Mutating a minibinder against a DUF1801 protein from Erysipelothrix

The binder covers a patch of strands and adjoining loops on a DUF1801 domain-containing protein from Erysipelothrix. Aromatic side chains, lysines and a few aliphatic residues make up much of this surface.

Target sequence: MEHIEQRLVHIISEIVGSPAQEYHLGKFEGLAWYLSNAETPVVSLKKYDKTVNVYAMTWSQNQELAKAVETTFGKTAIGKSCIRIRKLTPDREQVLKNVIQFEIGR

Starting binder, an 84-residue helical protein: NPSPEAKELFDYIIKMLKENGDMEIYMARVEKEFESMSDSELEELAAMLKEYMKGLKSDEDEDFLLLALQEIVAAIKKELAANQ

Predicted complex (target, then binder):
Amino acid sequence: MEHIEQRLVHIISEIVGSPAQEYHLGKFEGLAWYLSNAETPVVSLKKYDKTVNVYAMTWSQNQELAKAVETTFGKTAIGKSCIRIRKLTPDREQVLKNVIQFEIGR
Amino acid sequence: NPSPEAKELFDYIIKMLKENGDMEIYMARVEKEFESMSDSELEELAAMLKEYMKGLKSDEDEDFLLLALQEIVAAIKKELAANQ
């Protein structure tokens, strides 16, 4: 999981344009990225035992993008406002970049 | 004893987040309701949400709830600031 997390941190940081920050909210401990002057993260990331989850709140409203995520990652990877990542491939990385670009341009 | 308006919206928020997971569908409705609430009602709602968040554990489903509720608390804070 640490290799996947490091790759995701790189991808997200490049698109958002800033480094990941440690994020602590209640008992949630993970990483987060912010748009300028935002009080809450635009994207959050947390490592679990078998997945690294990318949390983002708005991409699912875009039907074309939601379909691409479903097709590329599979239905079981789609959680509540998150994508559960067990394995990265070039196609999955590109779809994820599109998700992050949607979130920051929303 | 919170006001009925704050209690109703609190219950709606928790129910919708647990049953669905699509923040965007009900976030617009929730923010529209803020426009009709007094500052006192908004403060009560934020307090109820924060208290609920303290009881959450750190697993995948409750992590989503934590993140989503923090977005709503931040939106309340922004509305209160705008009312000044």

Every structure and binding outcome here comes from computation rather than experiment. Each mutant is built on the best design so far, the current lead, and compared with it. All mutations are in the binder.

Initially, the binder's fourth helix supplies most of the interface. Leu67 rests on the target's Tyr23, Phe28 and Tyr55, while Asp63 packs against target Phe28, pairs with its Lys46 and hydrogen-bonds to its Tyr48.

With alanine in place of Ile25, isoleucine in place of Met53 and valine in place of Ala74, the first mutant is predicted to outperform the starting design. Ile53 packs on target Leu25, and Val74 on target Glu39 and Thr40, where their predecessors only grazed. Ala25 makes no steady contact. The compact, branched side chains plausibly improve the fit, and all three mutations are kept.

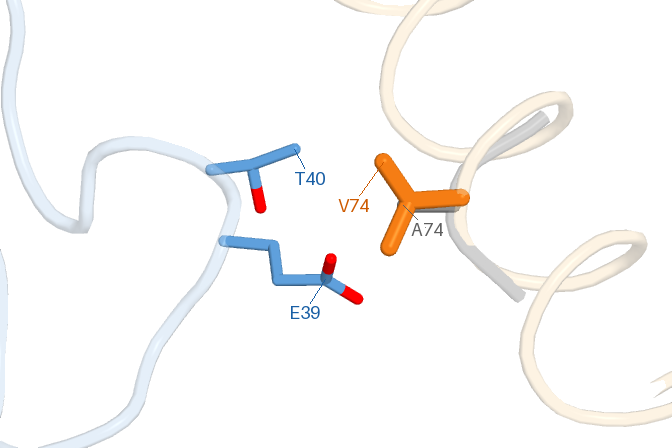
Valine in place of Ala74 beside target Glu39 and Thr40, with old side chains gray, new ones orange and target residues blue. Only one of the repeated predictions is pictured each time, with dashes for its possible hydrogen bonds; a bond that most other predictions lack is treated as absent in the text.

If the binder takes arginine in place of Asn20, histidine in place of Gly21, tryptophan in place of Gly55 and isoleucine in place of Asp59, its complex is expected to form far less readily. No reliable pose emerges. The original residues only brush the target, so their contacts explain little, although the glycines may allow backbone shapes that larger residues disfavor.

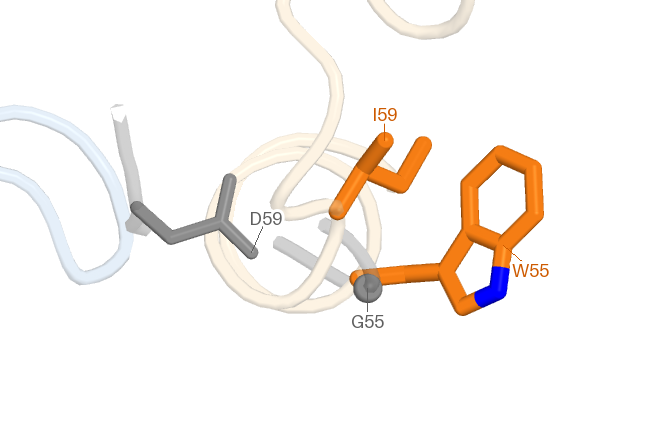
Tryptophan in place of Gly55 and isoleucine in place of Asp59, laid onto the earlier pose, with no target residue near enough to draw.

Tyrosine in place of Lys54, with tryptophan in place of both Asp63 and Gln70, greatly destabilizes the modelled complex. Placement is again uncertain. Tryptophan cannot reproduce Asp63's salt bridge to target Lys46, a likely contributor.

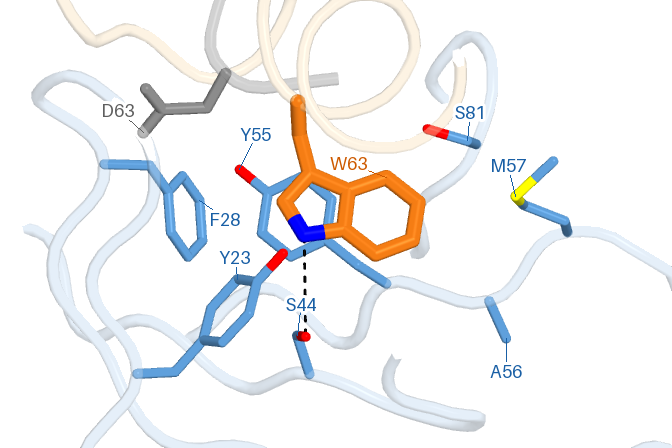
Tryptophan in place of Asp63, with target Tyr23, Phe28, Ser44 and Tyr55.

Given proline in place of Glu60 and alanine in place of Leu66, the binder is predicted to be a tighter partner. Pro60 keeps the packing on target Tyr48 and exchanges a hydrogen bond to target Thr51 for a backbone bond to target Tyr55. Ala66 retains target Leu25 but releases Phe28. New backbone bonds join binder Lys54 and Leu56 to target Lys27, and binder Leu17 to target Lys80. Proline may steady the start of the helix, letting the binder settle closer. This mutant becomes the current lead.

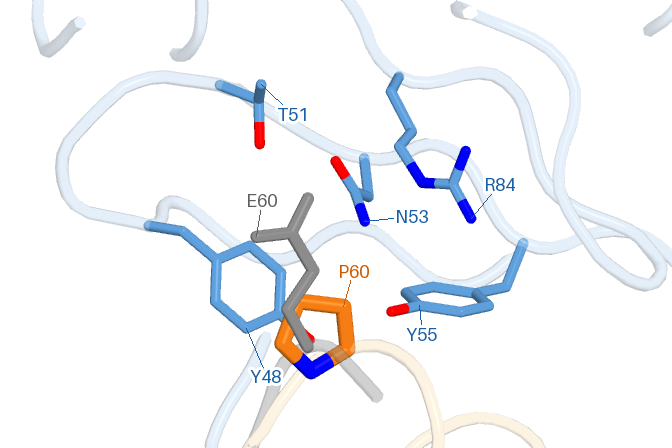
Proline in place of Glu60, with target Tyr48, Thr51 and Tyr55.

With histidine in place of Asn20, leucine in place of Gln70, arginine in place of Glu71 and alanine in place of Val74, predicted binding is much worse. Leu70 additionally reaches target Thr40 and Arg71 target Met57, but Ala74 surrenders valine's packing, and the newly gained backbone bonds to Lys27 and Lys80 vanish. The added contacts evidently do not compensate.

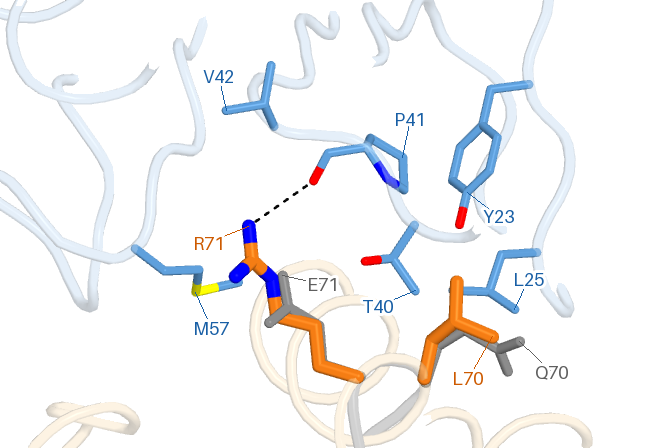
Leucine in place of Gln70 and arginine in place of Glu71, with target Leu25, Thr40 and Met57.

A mutant with tyrosine in place of Gly55, leucine in place of Pro60 and glutamine in place of Phe64 will presumably bind far more weakly than the current lead. It finds no dependable pose. Losing proline's rigidity could matter, as could removing the ring that covers target Tyr55, Met57, Lys80 and Ser81.

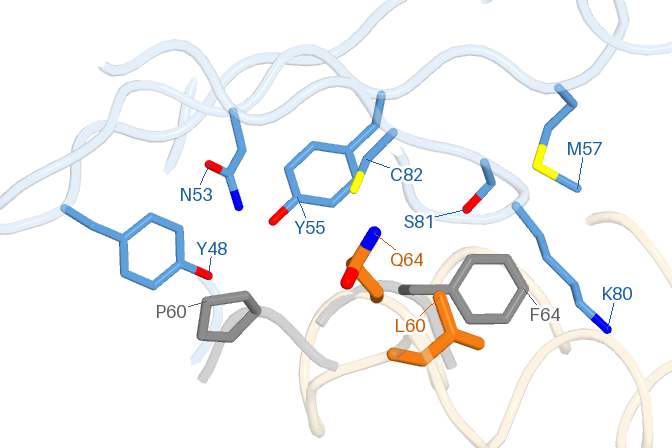
Glutamine in place of Phe64 and leucine in place of Pro60, with target Tyr48, Tyr55, Met57, Lys80 and Ser81.

Valine in place of Asp63 and phenylalanine in place of Val74 leave the current lead much the better predicted binder. This mutant cannot be placed confidently either. Valine offers target Lys46 no charge, and phenylalanine may be too large beside target Glu39 and Thr40.

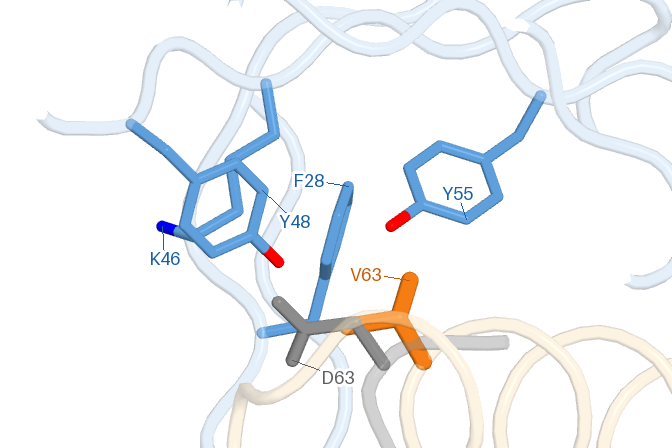
Valine in place of Asp63, with target Phe28, Lys46 and Tyr48.

With glutamate in place of Phe64 and histidine in place of Glu71, the complex is expected to form about as readily. Glu64 gives up target Met57 but hydrogen-bonds to the target backbone at Lys80, Ser81 and Cys82, and to the Ser81 side chain. Carboxylates suit such exposed backbone amides. His71 bonds to target Thr40 and packs on Met57. Binder Gly21 and Leu67 lose contacts with target Ser81 and Ser44, respectively, perhaps cancelling the gains. The current lead stays.

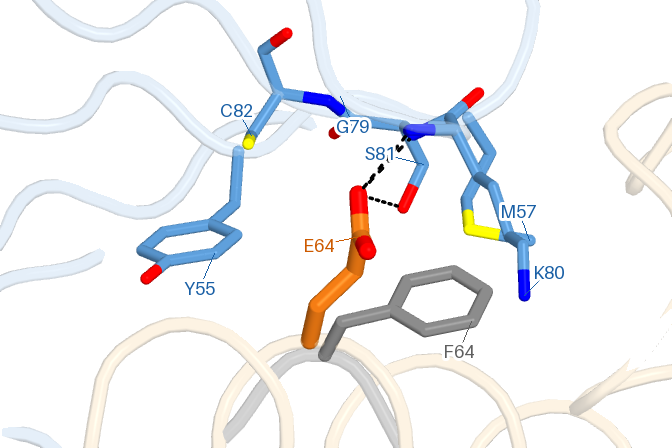
Glutamate in place of Phe64, with target Tyr55, Lys80, Ser81 and Cys82.

Leucine in place of Met23, glutamate in place of Phe64 and glutamine in place of Glu79 leave the computed stability of the complex essentially unchanged. Glu64 makes the same bonds, while Leu23 and Gln79 contribute little contact. The previous losses recur, along with that of binder Leu17's bond to target Lys80, and the mutant is set aside.

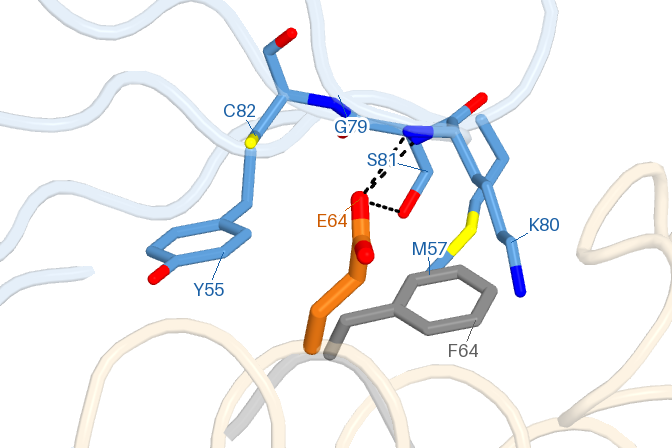
Glutamate in place of Phe64, with target Gly79, Lys80, Ser81 and Cys82.

Serine in place of both Ile53 and Leu67, with isoleucine in place of Ala66, makes a far looser predicted partner. No convincing pose remains. Small, polar serines are probably poor substitutes against target Leu25 and the aromatic cluster of Tyr23, Phe28 and Tyr55.

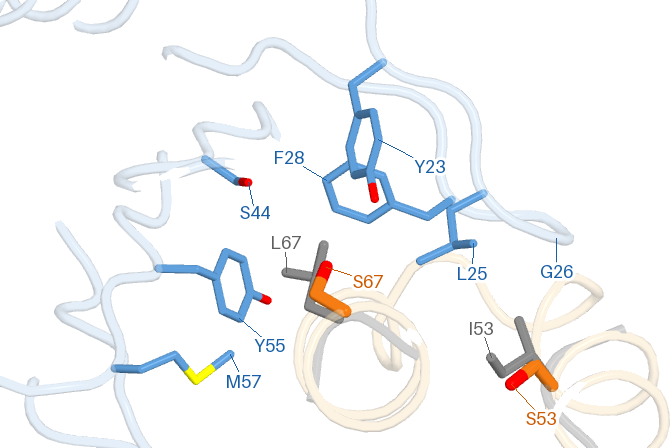
Serine in place of Leu67 and Ile53, laid onto the earlier pose, with target Tyr23, Leu25, Phe28 and Tyr55.

With phenylalanine in place of Leu56, glutamine in place of Asp59 and threonine in place of Val74, the binder is predicted to bind much worse. Thr74 holds target Thr40 but loses Glu39, and Gln59 remains peripheral. Binder positions 54 and 56 both lose their bonds to target Lys27, suggesting a displaced loop, and backbone bonds to target Lys80 and Ser81 also break.

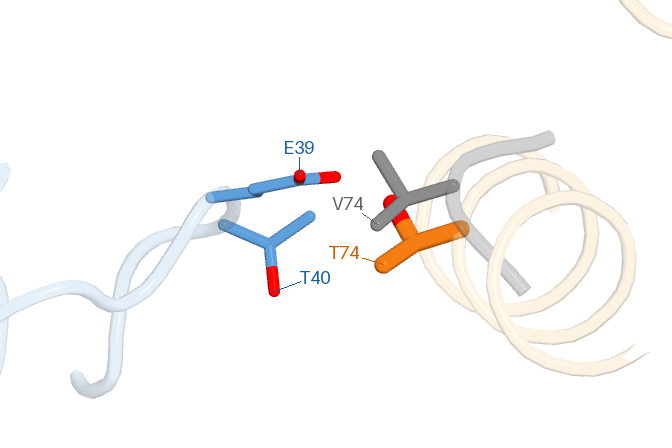
Threonine in place of Val74, with target Glu39 and Thr40.

The mutant carrying aspartate in place of Glu35, methionine in place of Ile53 and glycine in place of Ala68 should show far weaker modelled binding. Met53 leaves target Leu25, and binder Lys54 loses its bond to target Lys27. Asp35 lies outside the interface, while Gly68 still skims target Met57 but may loosen the helix.

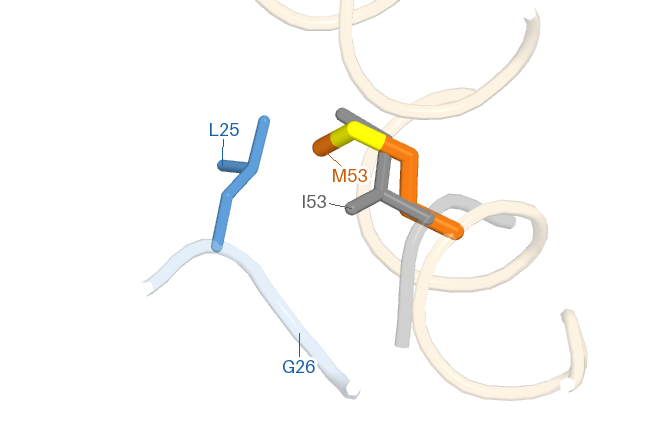
Methionine in place of Ile53, with target Leu25 and Gly26.

With proline in place of Asp22, serine in place of Lys57, glutamate in place of Phe64 and histidine in place of Glu71, the mutant is predicted to outperform the current lead. Asp22 only hydrogen-bonded to target Gln61, whereas Pro22 bonds to it through the backbone and packs on target Met57 and Ser81. Glu64 repeats its hydrogen bonds, His71 packs on target Thr40 and Met57, and Ser57 just grazes target Lys27. Because Glu64 and His71 together were neutral earlier, the gain probably needs Pro22, Ser57 or both. All four carry forward.

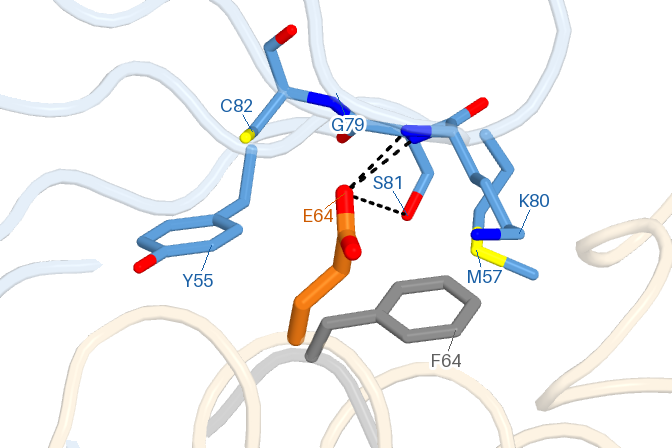
Glutamate in place of Phe64, with target Tyr55, Met57, Lys80, Ser81 and Cys82.

If the binder receives methionine in place of Ile53 and arginine in place of His71, its complex is expected to form much less readily. Arg71 keeps histidine's partners, but Met53 scarcely reaches target Leu25, and binder Lys54 again releases target Lys27. This points toward position 53, although arginine is never tested alone.

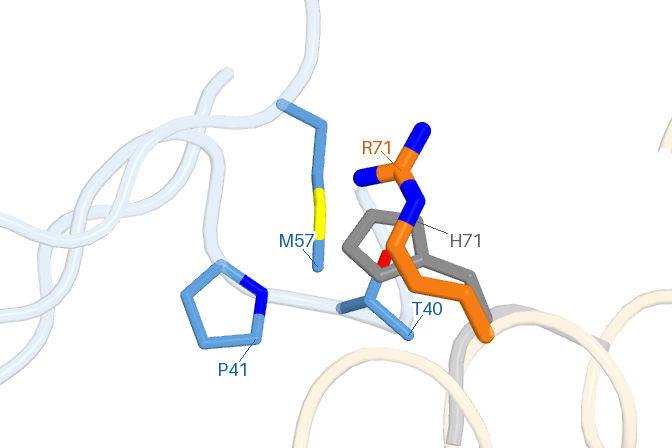
Arginine in place of His71, with target Thr40, Pro41 and Met57.

Valine in place of Pro22, isoleucine in place of Leu56, tyrosine in place of Asp63 and tryptophan in place of Lys78 strongly destabilize the predicted complex. Tyr63 packs widely across the target's aromatic cluster but forfeits the Lys46 salt bridge, and binder Leu67 loses target Phe28. Val22 keeps only target Met57, both backbone bonds to target Lys27 disappear, and Trp78 hardly engages. Broader packing apparently cannot replace these interactions.

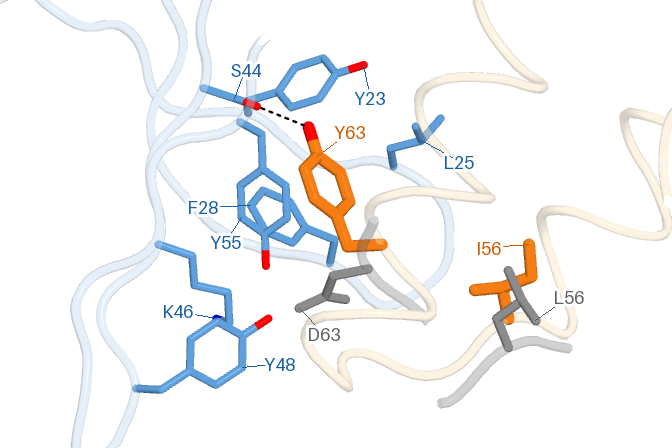
Tyrosine in place of Asp63 and isoleucine in place of Leu56, with target Tyr23, Phe28, Lys46 and Tyr55.

With glycine in place of both Asp59 and Asp63, aspartate in place of Pro60 and serine in place of Ala66, the target is expected to find the binder a looser partner. Gly63 abandons the bonds to target Lys46 and Tyr48, and backbone bonds to target Lys27 are lost. Asp60 pairs with target Arg84 and bonds to Asn53, while Gly59 bonds to target Tyr48, which may soften the loss.

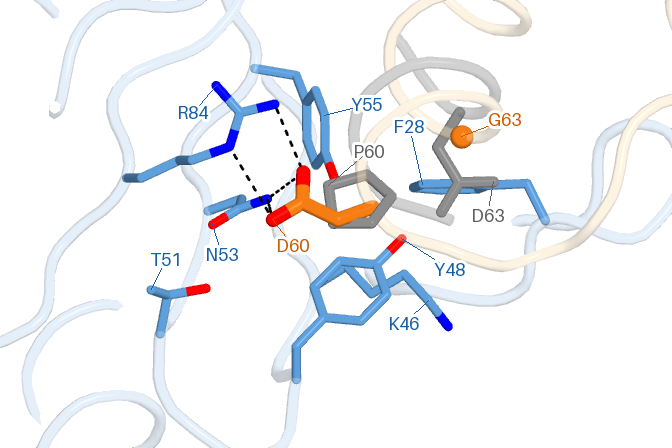
Aspartate in place of Pro60 and glycine in place of Asp63, with target Lys46, Tyr48, Asn53 and Arg84.

With tryptophan in place of Ile53 and methionine in place of Leu56, computed binding is far worse. Trp53 still packs on target Leu25, yet binder positions 54 and 56 lose their bonds to target Lys27, and Pro60 its bond to target Tyr55. Binder Ser58 gains bonds to target Lys27 and Lys46, seemingly too little to offset a shifted fit.

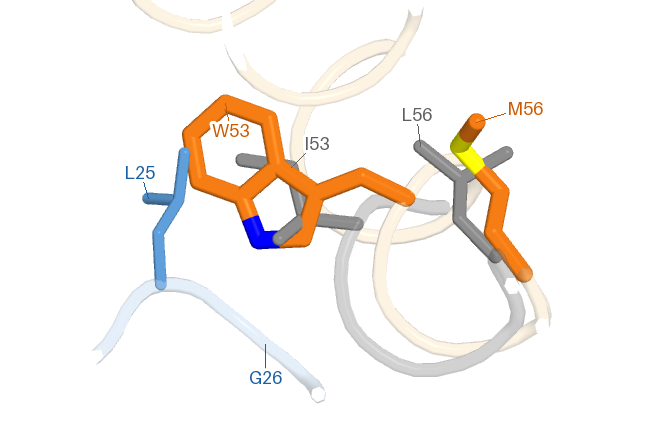
Tryptophan in place of Ile53 and methionine in place of Leu56, with target Leu25 and Gly26.

The best design overall is the thirteenth mutant, which has a confidently modelled interface and is predicted to bind far better than the start. It carries Pro22, Ala25, Ile53, Ser57, Pro60, Glu64, Ala66, His71 and Val74.

Final sequence: NPSPEAKELFDYIIKMLKENGPMEAYMARVEKEFESMSDSELEELAAMLKEYIKGLSSDPDEDELALALQHIVVAIKKELAANQ

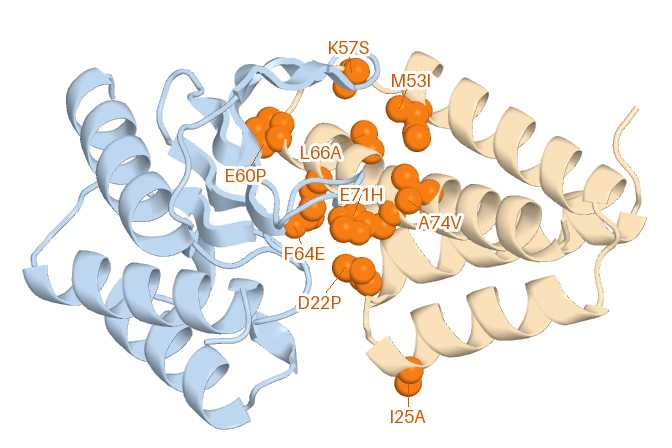
The final complex, with the target pale blue, the binder pale orange and side chains that differ from the start as orange spheres.

Since every mutant combines mutations, individual preferences remain inferences. The predictions favor a binder with leucine at 67 on the target's aromatic cluster, aspartate at 63 facing Lys46 and Tyr48, and compact, branched hydrophobes at 53 and 74 against Leu25 and the Glu39–Thr40 loop. Prolines suit binder positions 22 and 60, near target Met57 and Tyr48. Position 64 accepts phenylalanine for packing or glutamate for hydrogen bonds to the target's Lys80–Cys82 segment, with histidine at 71 accompanying glutamate in the best design. The predictions also favor keeping Leu56 and the backbone bonds to target Lys27. They argue against replacing Asp63, putting bulky residues at Gly55, swapping hydrophobic anchors for small polar residues, and adding contacts at the expense of close backbone pairing.